Designing a minibinder against a fish S100 protein

A phenylalanine in the loop near the C-terminus is the most distinctive residue of this site on Protein S100 from teleost fish. Nearby, the target's helices present an arginine, a tryptophan and a broad, mostly hydrophobic surface. All structures and effects on binding described here are computed, not measured.

Target sequence: MKGTLSVLQLMMESAIDVLMSKFKVYAGADGSFETLSRDEFGKLVKSELPNFLQNAGDSVAIDELMRSLDKNNDGELSFIEFWQLIGHLARKHGGFNQ

Starting binder, 83 residues: SSSSEALAEALVDLAVEAGVENSEKIYDKLLKTKSKEEARDEIYDFAGALYVAIKLLFAPSGKGDEAAEKFKKAFRKMLKAKS

Predicted starting complex, target first:
């Protein structure tokens, strides 16, 4: 049910919308606005999150994780799969460990 | 200017508060159907994605890293209080 949006809800929606907008920009670079390739994900992280992955071994872990999330095995991620990938990487490399 | 900076800081604080409150609500729901270990794994993944989203939201104002770090600290404090 659509209720009255609080300022807090608007802030949450804005943060999520920014991430979705970045997804669409990089996914659209090769004309595929609905999915993000491995190379496009790499460009997004390099350009928008330069300190996010500082360890060279992370590229192998990213490939393995992308393969596990890519249900179609077409080398492309939906936004939901992208969200899951970003969250997992931020948890492991962003200092969110317990 | 200084009033613009004050507004940006207030928006950062609101986004941090919003992020932590939503994470807490989601975590509480997860605990109803999942083990504590599973719920913590899921909420950490959610918070990780939100950390990135907040960083990107405030990047144009130059406050992205500050906002994301404030969120991370507040999230960890909330989660520790529930253990």
């Amino acid at each position: 049910m659509k209720g009255t949006l609080s300022v807090l809800q608007l802030m949450m929606e804005s943060a999520i919308d920014v991430l979705m907008s970045k997804f669409k920009v990089y996914a659209g670079a090769d004309g595929s606005f609905e999915t993000l390739s491995r190379d496009e994900f790499g460009k997004l992280v390099k350009s928008e999150l330069p300190n996010f992955l500082q360890n060279a071994g992370d590229s192998v872990a990213i490939d393995e994780l992308m393969r596990s999330l890519d249900k179609n095995n077409d080398g492309e991620l939906s936004f939901i799969e992208f969200w899951q990938l970003i969250g997992h990487l931020a948890r492991k490399h962003g200092g969110f460990n317990q | 200017s200084s009033s613009s900076e004050a507004l940006a800081e207030a928006l950062v604080d609101l986004a941090v508060e919003a992020g932590v409150e939503n994470s807490e609500k989601i975590y509480d729901k997860l605990l109803k159907t999942k083990s504590k270990e599973e719920a913590r794994d899921e909420i950490y993944d959610f918070a990780g994605a939100l950390y990135v989203a907040i960083k990107l939201l405030f990047a144009p104002s130059g406050k992205g890293d500050e906002a994301a770090e404030k969120f991370k600290k507040a999230f960890r404090k909330m989660l520790k209080a529930k253990s």

The binder's helix 2 supplies most of the starting interface, reaching from target R91 and F96 past W83 to L19 and L49. Helix 1 meets target V7, L8 and M12, while helix 3 lies against the loop holding F96. Each round makes a few swaps in the best design so far, called the reference. Swaps always name binder residues.

Round 1. E21F, A49Y and K72F: a far worse binder, by prediction. In the reference, A49 on helix 2 rests against target W83, K72 on helix 3 touches target F96 and hydrogen-bonds to the G94 backbone, and E21 on helix 1 grazes target L8. The variant cannot be placed reliably. Tyrosine may be too large for the alanine's space, but its effect is not isolated.

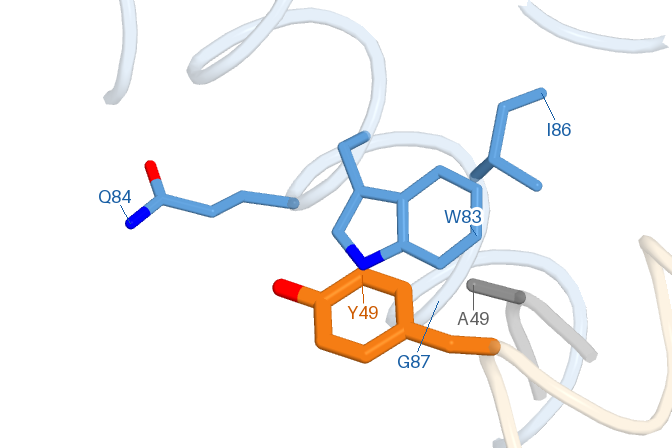
Binder swap A49Y, with the old side chain in gray, the new in orange, and target W83, Q84, I86 and G87 in blue. Each close-up shows one of several predicted models, with close polar atoms joined by dashes; the text counts only contacts that most of the models share.

Round 2. Consider Y44I, V52E and K72W. Predicted affinity is lowered relative to the reference. On helix 2, Y44 lies against target R91, F96 and Q98, and V52 sits among target L49, F52 and I86. No dependable pose emerges, though burying a glutamate among those hydrophobic groups is plausibly costly. The lysine that bonds to the target loop is also gone.

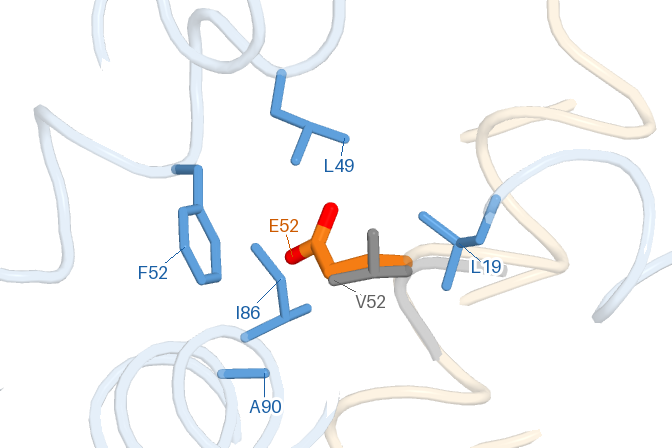
V52E with target L19, L49, F52, I86 and A90.

Round 3. The computed interface for Y44I, L56N and K72S is likely far worse than that of the reference. L56, on helix 2, normally leans on target E48 and L49, and asparagine offers less nonpolar surface. The other swaps shrink side chains beside target F96. Lost packing is a reasonable guess, but the new arrangement is uncertain.

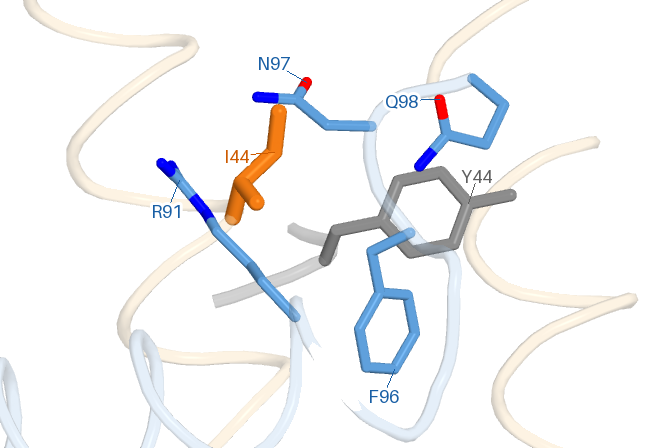
Y44I beside target R91, F96, N97 and Q98.

Round 4. A47G and L56I: a binder expected to be worse. Glycine removes the helix 2 methyl group that touches target F96, and isoleucine moves a branch closer to the backbone near target E48 and L49. These are modest changes, and without a trustworthy pose the contacts do not explain the decline.

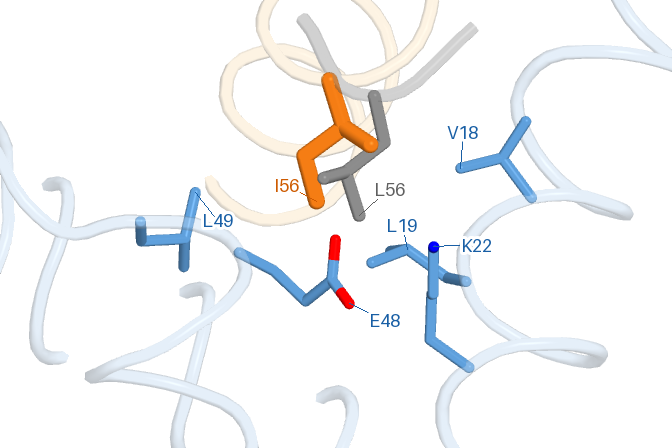
L56I with target V18, L19, K22, E48 and L49.

Round 5. Consider R40I, D41Y and G48N, all on helix 2. Modelled affinity falls below that of the reference. The swaps remove the groups through which R40 hydrogen-bonds to target Q98 and D41 forms a salt bridge with target R91. They also add a side chain where G48 skims target G87, A90 and F96. Lost polar pairing or crowding could be responsible, but the pose is unresolved.

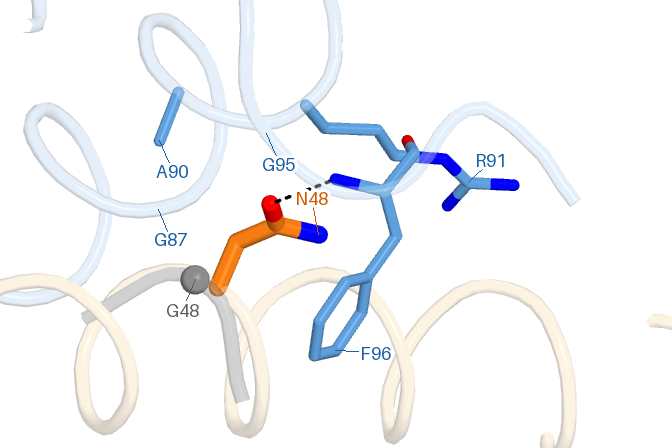
G48N near target G87, A90, R91 and F96.

Round 6. The predicted interface for E21W and L56I is likely about equal to that of the reference, which is kept. W21 finds no stable partner, while I56 keeps target L49 and trades E48 for V18 and K22. The whole binder shifts, gaining contacts at target I16 and G95 as its E17 and A18 leave target L8. Gains and losses may simply cancel.

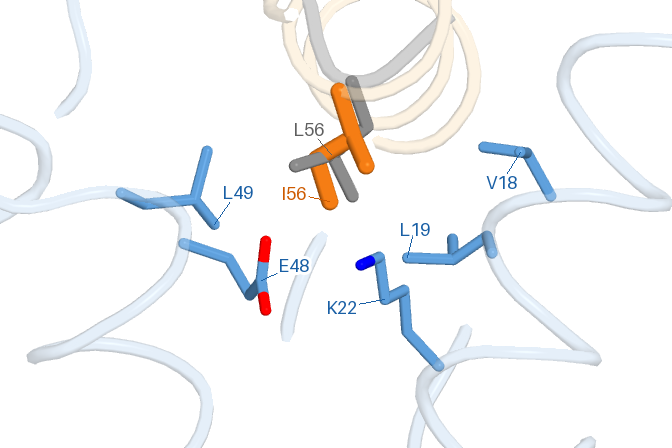
L56I among target V18, L19, K22, E48 and L49.

Round 7. D45N, L50M and V52W: a far worse binder in the calculation. Asparagine lacks the charge that pairs D45 with target R91, and methionine alters the helix 2 side chain resting on target M12. Tryptophan may overfill the valine's place among target L49, F52 and I86. With no reliable pose, all three remain suspects.

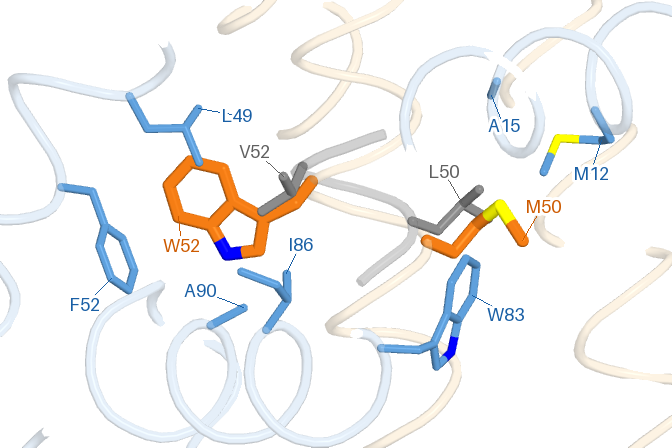
V52W and L50M with target M12, L49, F52, W83 and I86.

Round 8. Consider L11K, Y44D and G48Y. Expected affinity is lower than for the reference. L11, on helix 1, only brushes target M11. On helix 2, aspartate replaces the ring lying against target F96, and tyrosine adds bulk where glycine approaches target G87 and A90. Either could disturb the fit, although the new contacts cannot be established.

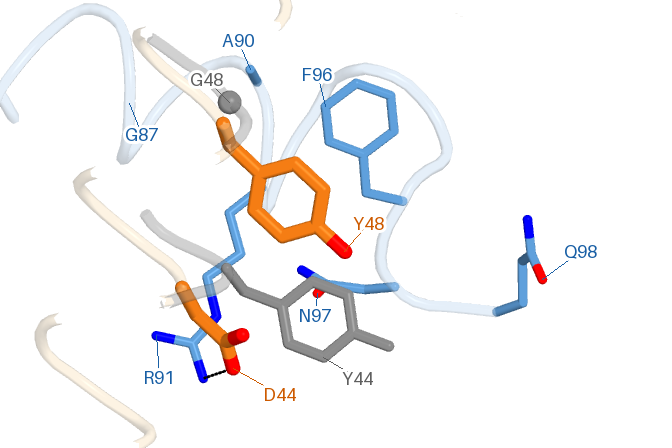
G48Y and Y44D near target G87, A90, R91 and F96.

Round 9. The modelled interface for A49S, L50I and A53V is likely far worse than that of the reference. These helix 2 positions face target W83, M12, and the pair A15 and L19, respectively. No clear pose is found. Perhaps this stretch fits too closely to accept an added hydroxyl and branching near the backbone. The starting design remains the reference.

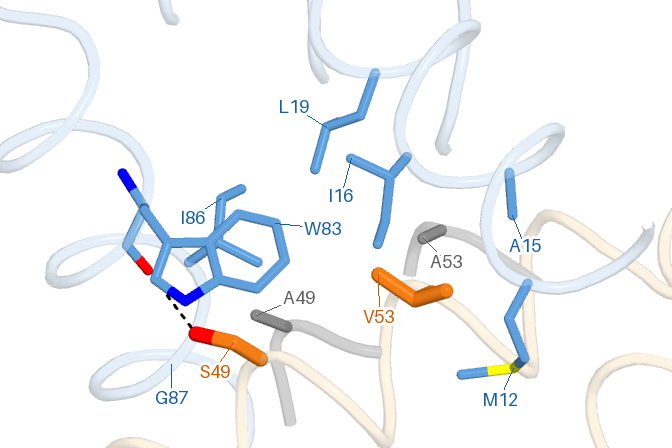
A53V and A49S with target A15, L19, W83 and I86.

Round 10. N22H and R40K: essentially no change in predicted binding. H22, on helix 1, touches target M12 as the asparagine does. K40 does not keep the hydrogen bond to target Q98, and binder A18 loses touch with target M12. This suggests that neither contact is essential. The swaps are not carried forward.

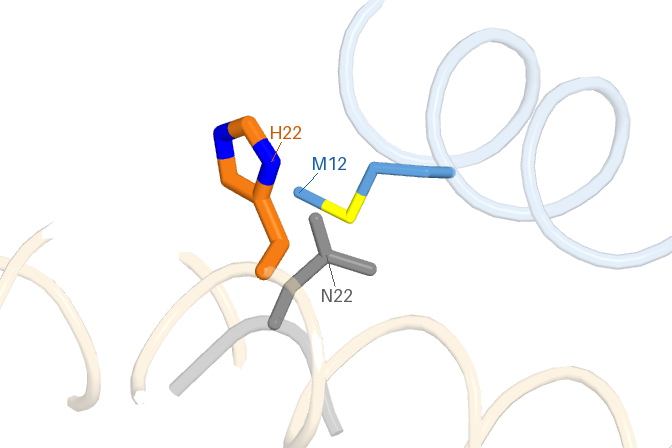
N22H beside target M12.

Round 11. Consider Y44M and A47G. Predicted affinity is raised, and this design becomes the reference. M44 keeps the tyrosine's partners, target R91, F96 and Q98, while G47 now only grazes F96 and binder A18 parts from target M12. A flexible nonpolar chain may let the target loop settle more comfortably, but the contacts show no obvious gain. A47G also appears in the losing pair of round 4, so its companion swap matters.

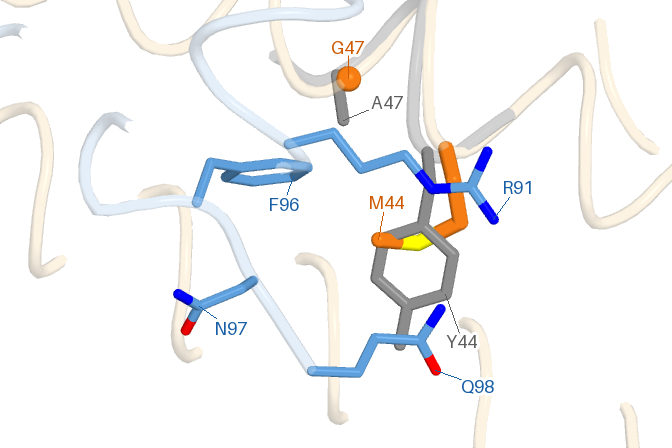
Y44M and A47G with target R91, F96, N97 and Q98.

Round 12. The computed interface for R40L, M44L and K55F is likely better than that of the reference, and all three swaps are kept. On helix 2, K55 hardly reaches target L49, whereas F55 presses against target L49 and F52, a patch suited to an aromatic ring. Binder Y51 also gains target F52, and D45 gains a hydrogen bond to target H88. These additions may outweigh the losses: L40 has no steady partner, L44 retains only target R91, and L56 leaves target E48.

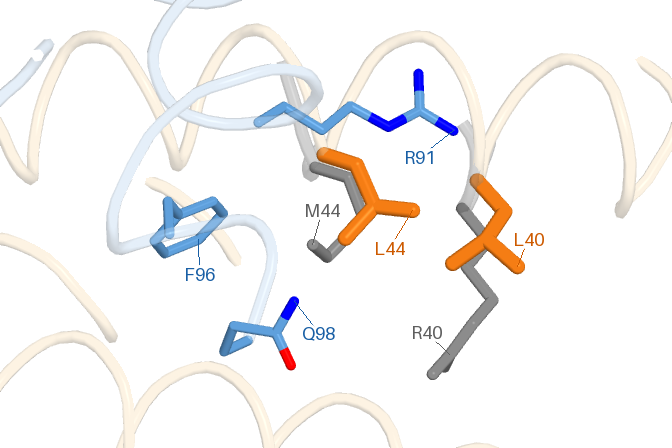
M44L and R40L near target R91, F96 and Q98.

Round 13. N22M, F46H and K72A: a better binder by prediction, and the new reference. M22 extends from target M12 to I16, a good chemical match for methionine. On helix 2, H46 replaces packing against target W83 with a hydrogen bond. A72 still touches target F96 but gives up the lysine's backbone bond, by now made to target G95. Elsewhere, L44 gains target F96 and L56 gains target L19, while Y51 and A68 lose target G95 and F52, respectively. No swap can be credited alone.

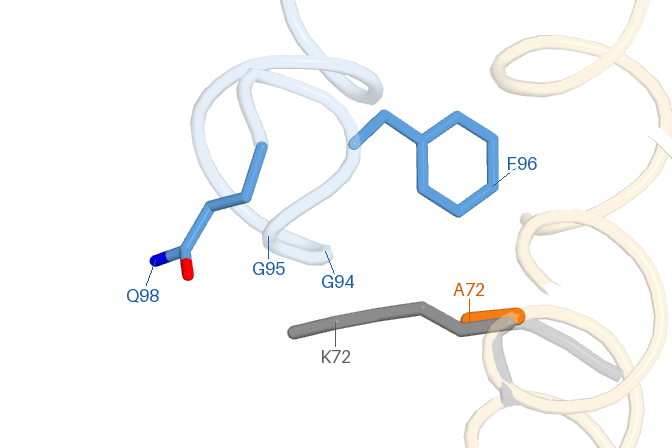
K72A with target G94, G95, F96 and Q98.

Round 14. Consider L14H and D65S. Relative to the reference, computed affinity is lowered. L14, on helix 1, sits against target V7, but histidine only skims target V7, L8 and M11, probably a poor setting for a polar ring. On helix 3, S65 loses the aspartate's faint contact with target N51. Binder L44 also slips off target F96.

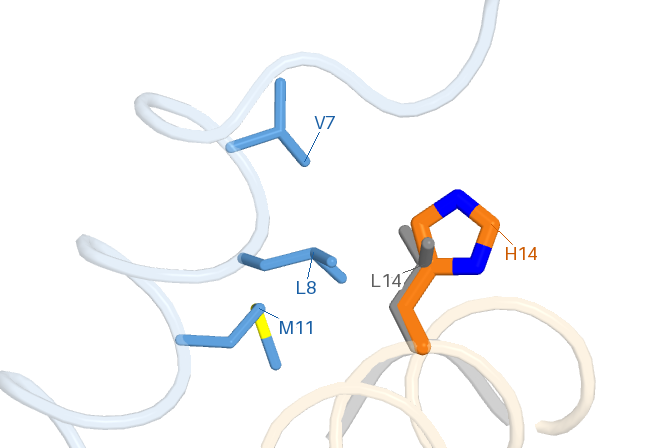
L14H beside target V7, L8 and M11.

Round 15. The predicted interface for L14W, D41V and V52W is likely far worse than that of the reference. W14 adds target L8, but V41 forfeits the salt bridge and backbone hydrogen bond to target R91. W52 loses target I86, and its neighbours Y51 and F55 come away from target F52 and L49, respectively. The bond from H46 to target W83 goes too. As in round 7, tryptophan may be too bulky at position 52, though both rounds also remove an aspartate.

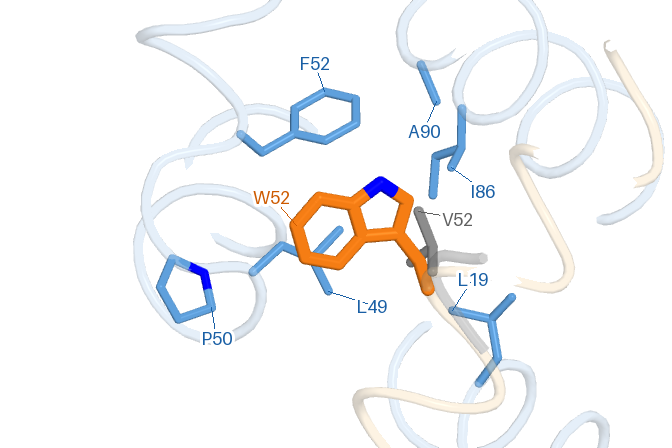
V52W among target L19, L49, P50, F52 and I86.

Round 16. L44E, L57K and A72L: a far worse binder, as modelled. E44 gains a salt bridge to target R91 but loses F96, which L72 still touches. On helix 2, K57 stays against target S14 and A15 and adds a hydrogen bond to S14. The new polar contacts may fail to repay the cost of stripping water from charged groups placed where leucines sat.

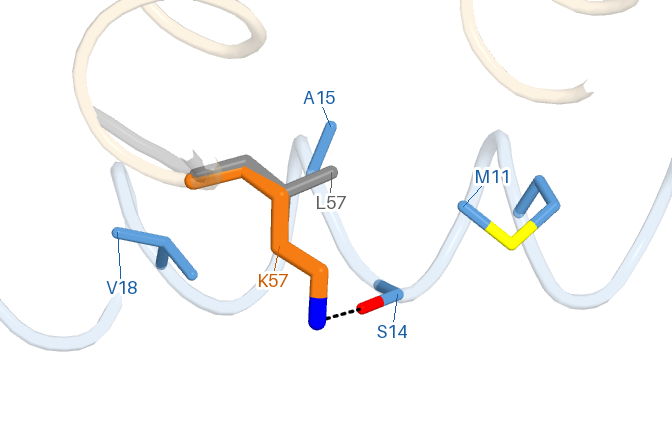
L57K with target M11, S14, A15 and V18.

Round 17. Consider M22V, H46V and Y51L. Predicted affinity drops far below that of the reference. V22 no longer reaches target I16, and V46 loses the hydrogen bond to target W83. On helix 2, Y51 spans target F52, H93, G94 and F96, whereas leucine holds only F52 and F96. Each smaller side chain covers less of the target, which plausibly adds up to the large loss.

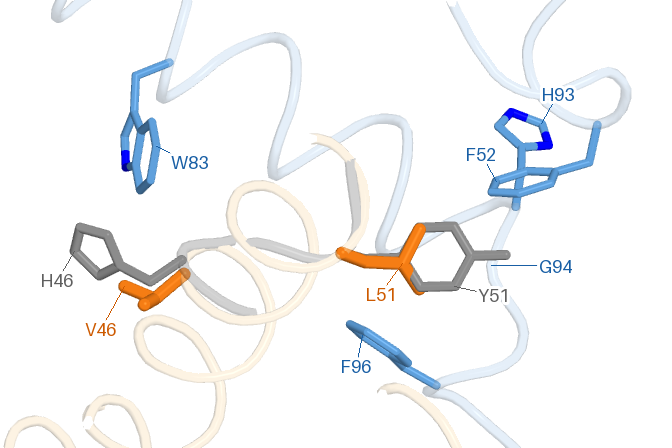
Y51L and H46V with target F52, W83, H93, G94 and F96.

Round 18. The modelled interface for L14V and D65T is likely worse than that of the reference. V14 meets target M11 instead of V7, and T65 has no lasting contact. Binder L11, I54 and R76 gain partners, but D41 and D45 lose their hydrogen bonds to target R91 and H88, and L44 leaves target F96. As in round 14, positions 14 and 65 change together, so their effects cannot be separated.

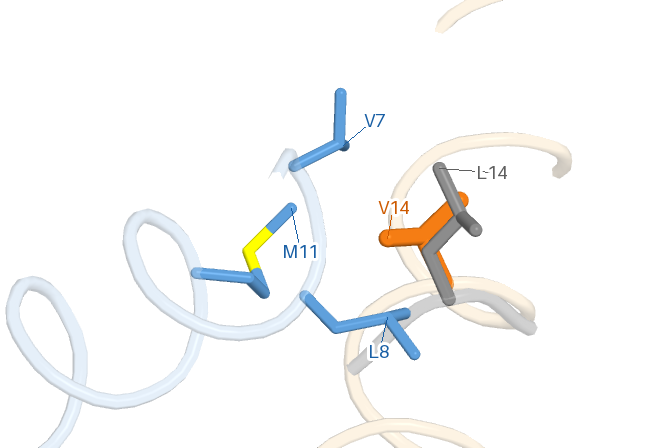
L14V beside target V7, L8 and M11.

Round 19. A15L, H46Q and V52I: a binder computed to be worse. L15, on helix 1, packs more fully against target M11 and M12, Q46 preserves the hydrogen bond to target W83, and I52 adds target A90. However, L14 loses target V7 and L57 loses target S14. Extra bulk may push these neighbours away, though the contacts do not clearly explain the result.

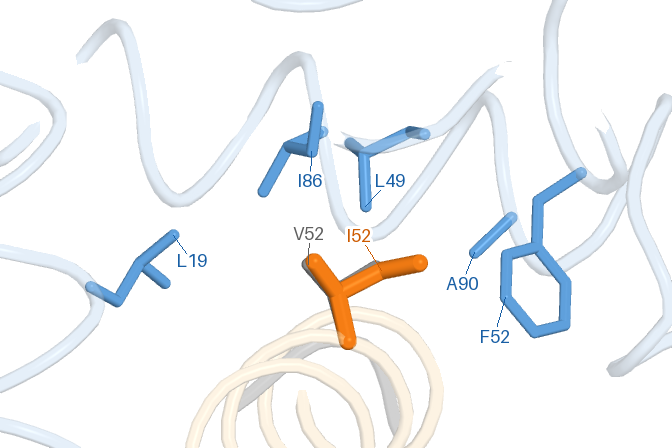
V52I among target L19, L49, F52, I86 and A90.

The best design overall comes from round 13. It carries N22M, R40L, Y44L, F46H, A47G, K55F and K72A relative to the start. It is predicted to bind far better than the starting design, and its interface is modelled with confidence.

Final sequence: SSSSEALAEALVDLAVEAGVEMSEKIYDKLLKTKSKEEALDEILDHGGALYVAIFLLFAPSGKGDEAAEKFAKAFRKMLKAKS

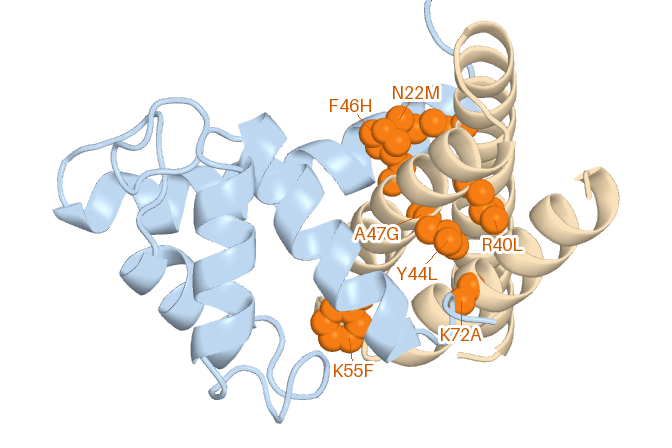
The final complex, with the target in pale blue, the binder in pale orange and side chains that differ from the start as orange spheres.

What does this target want? Since every round combines swaps, preferences at single positions are inferences. The predictions favor a mostly hydrophobic helix 2, with small alanines at 49 and 53 facing target W83, A15 and L19, and a compact valine at 52 among target L49, F52 and I86. Leucines at 50, 56 and 57 surround this core, and aromatic Y51 and F55 cover target F52 and L49. Target F96 is enclosed by binder L44, Y51, A72 and F75.

The favored polar groups are specific: aspartates at 41 and 45 for target R91, and a hydrogen-bonding residue such as histidine at 46 for target W83. On helix 1, the predictions favor leucine at 14 against target V7 and methionine at 22 across target M12 and I16. The long basic side chains at 40 and 72 appear dispensable.

The predictions disfavor designs that put charge at 44, 52 or 57, enlarge 48, 49, 52 or 53, or remove the ring at 51 or either aspartate facing target R91. For this site, they favor nonpolar side chains sized to fit, with polar groups kept where the target offers them a partner.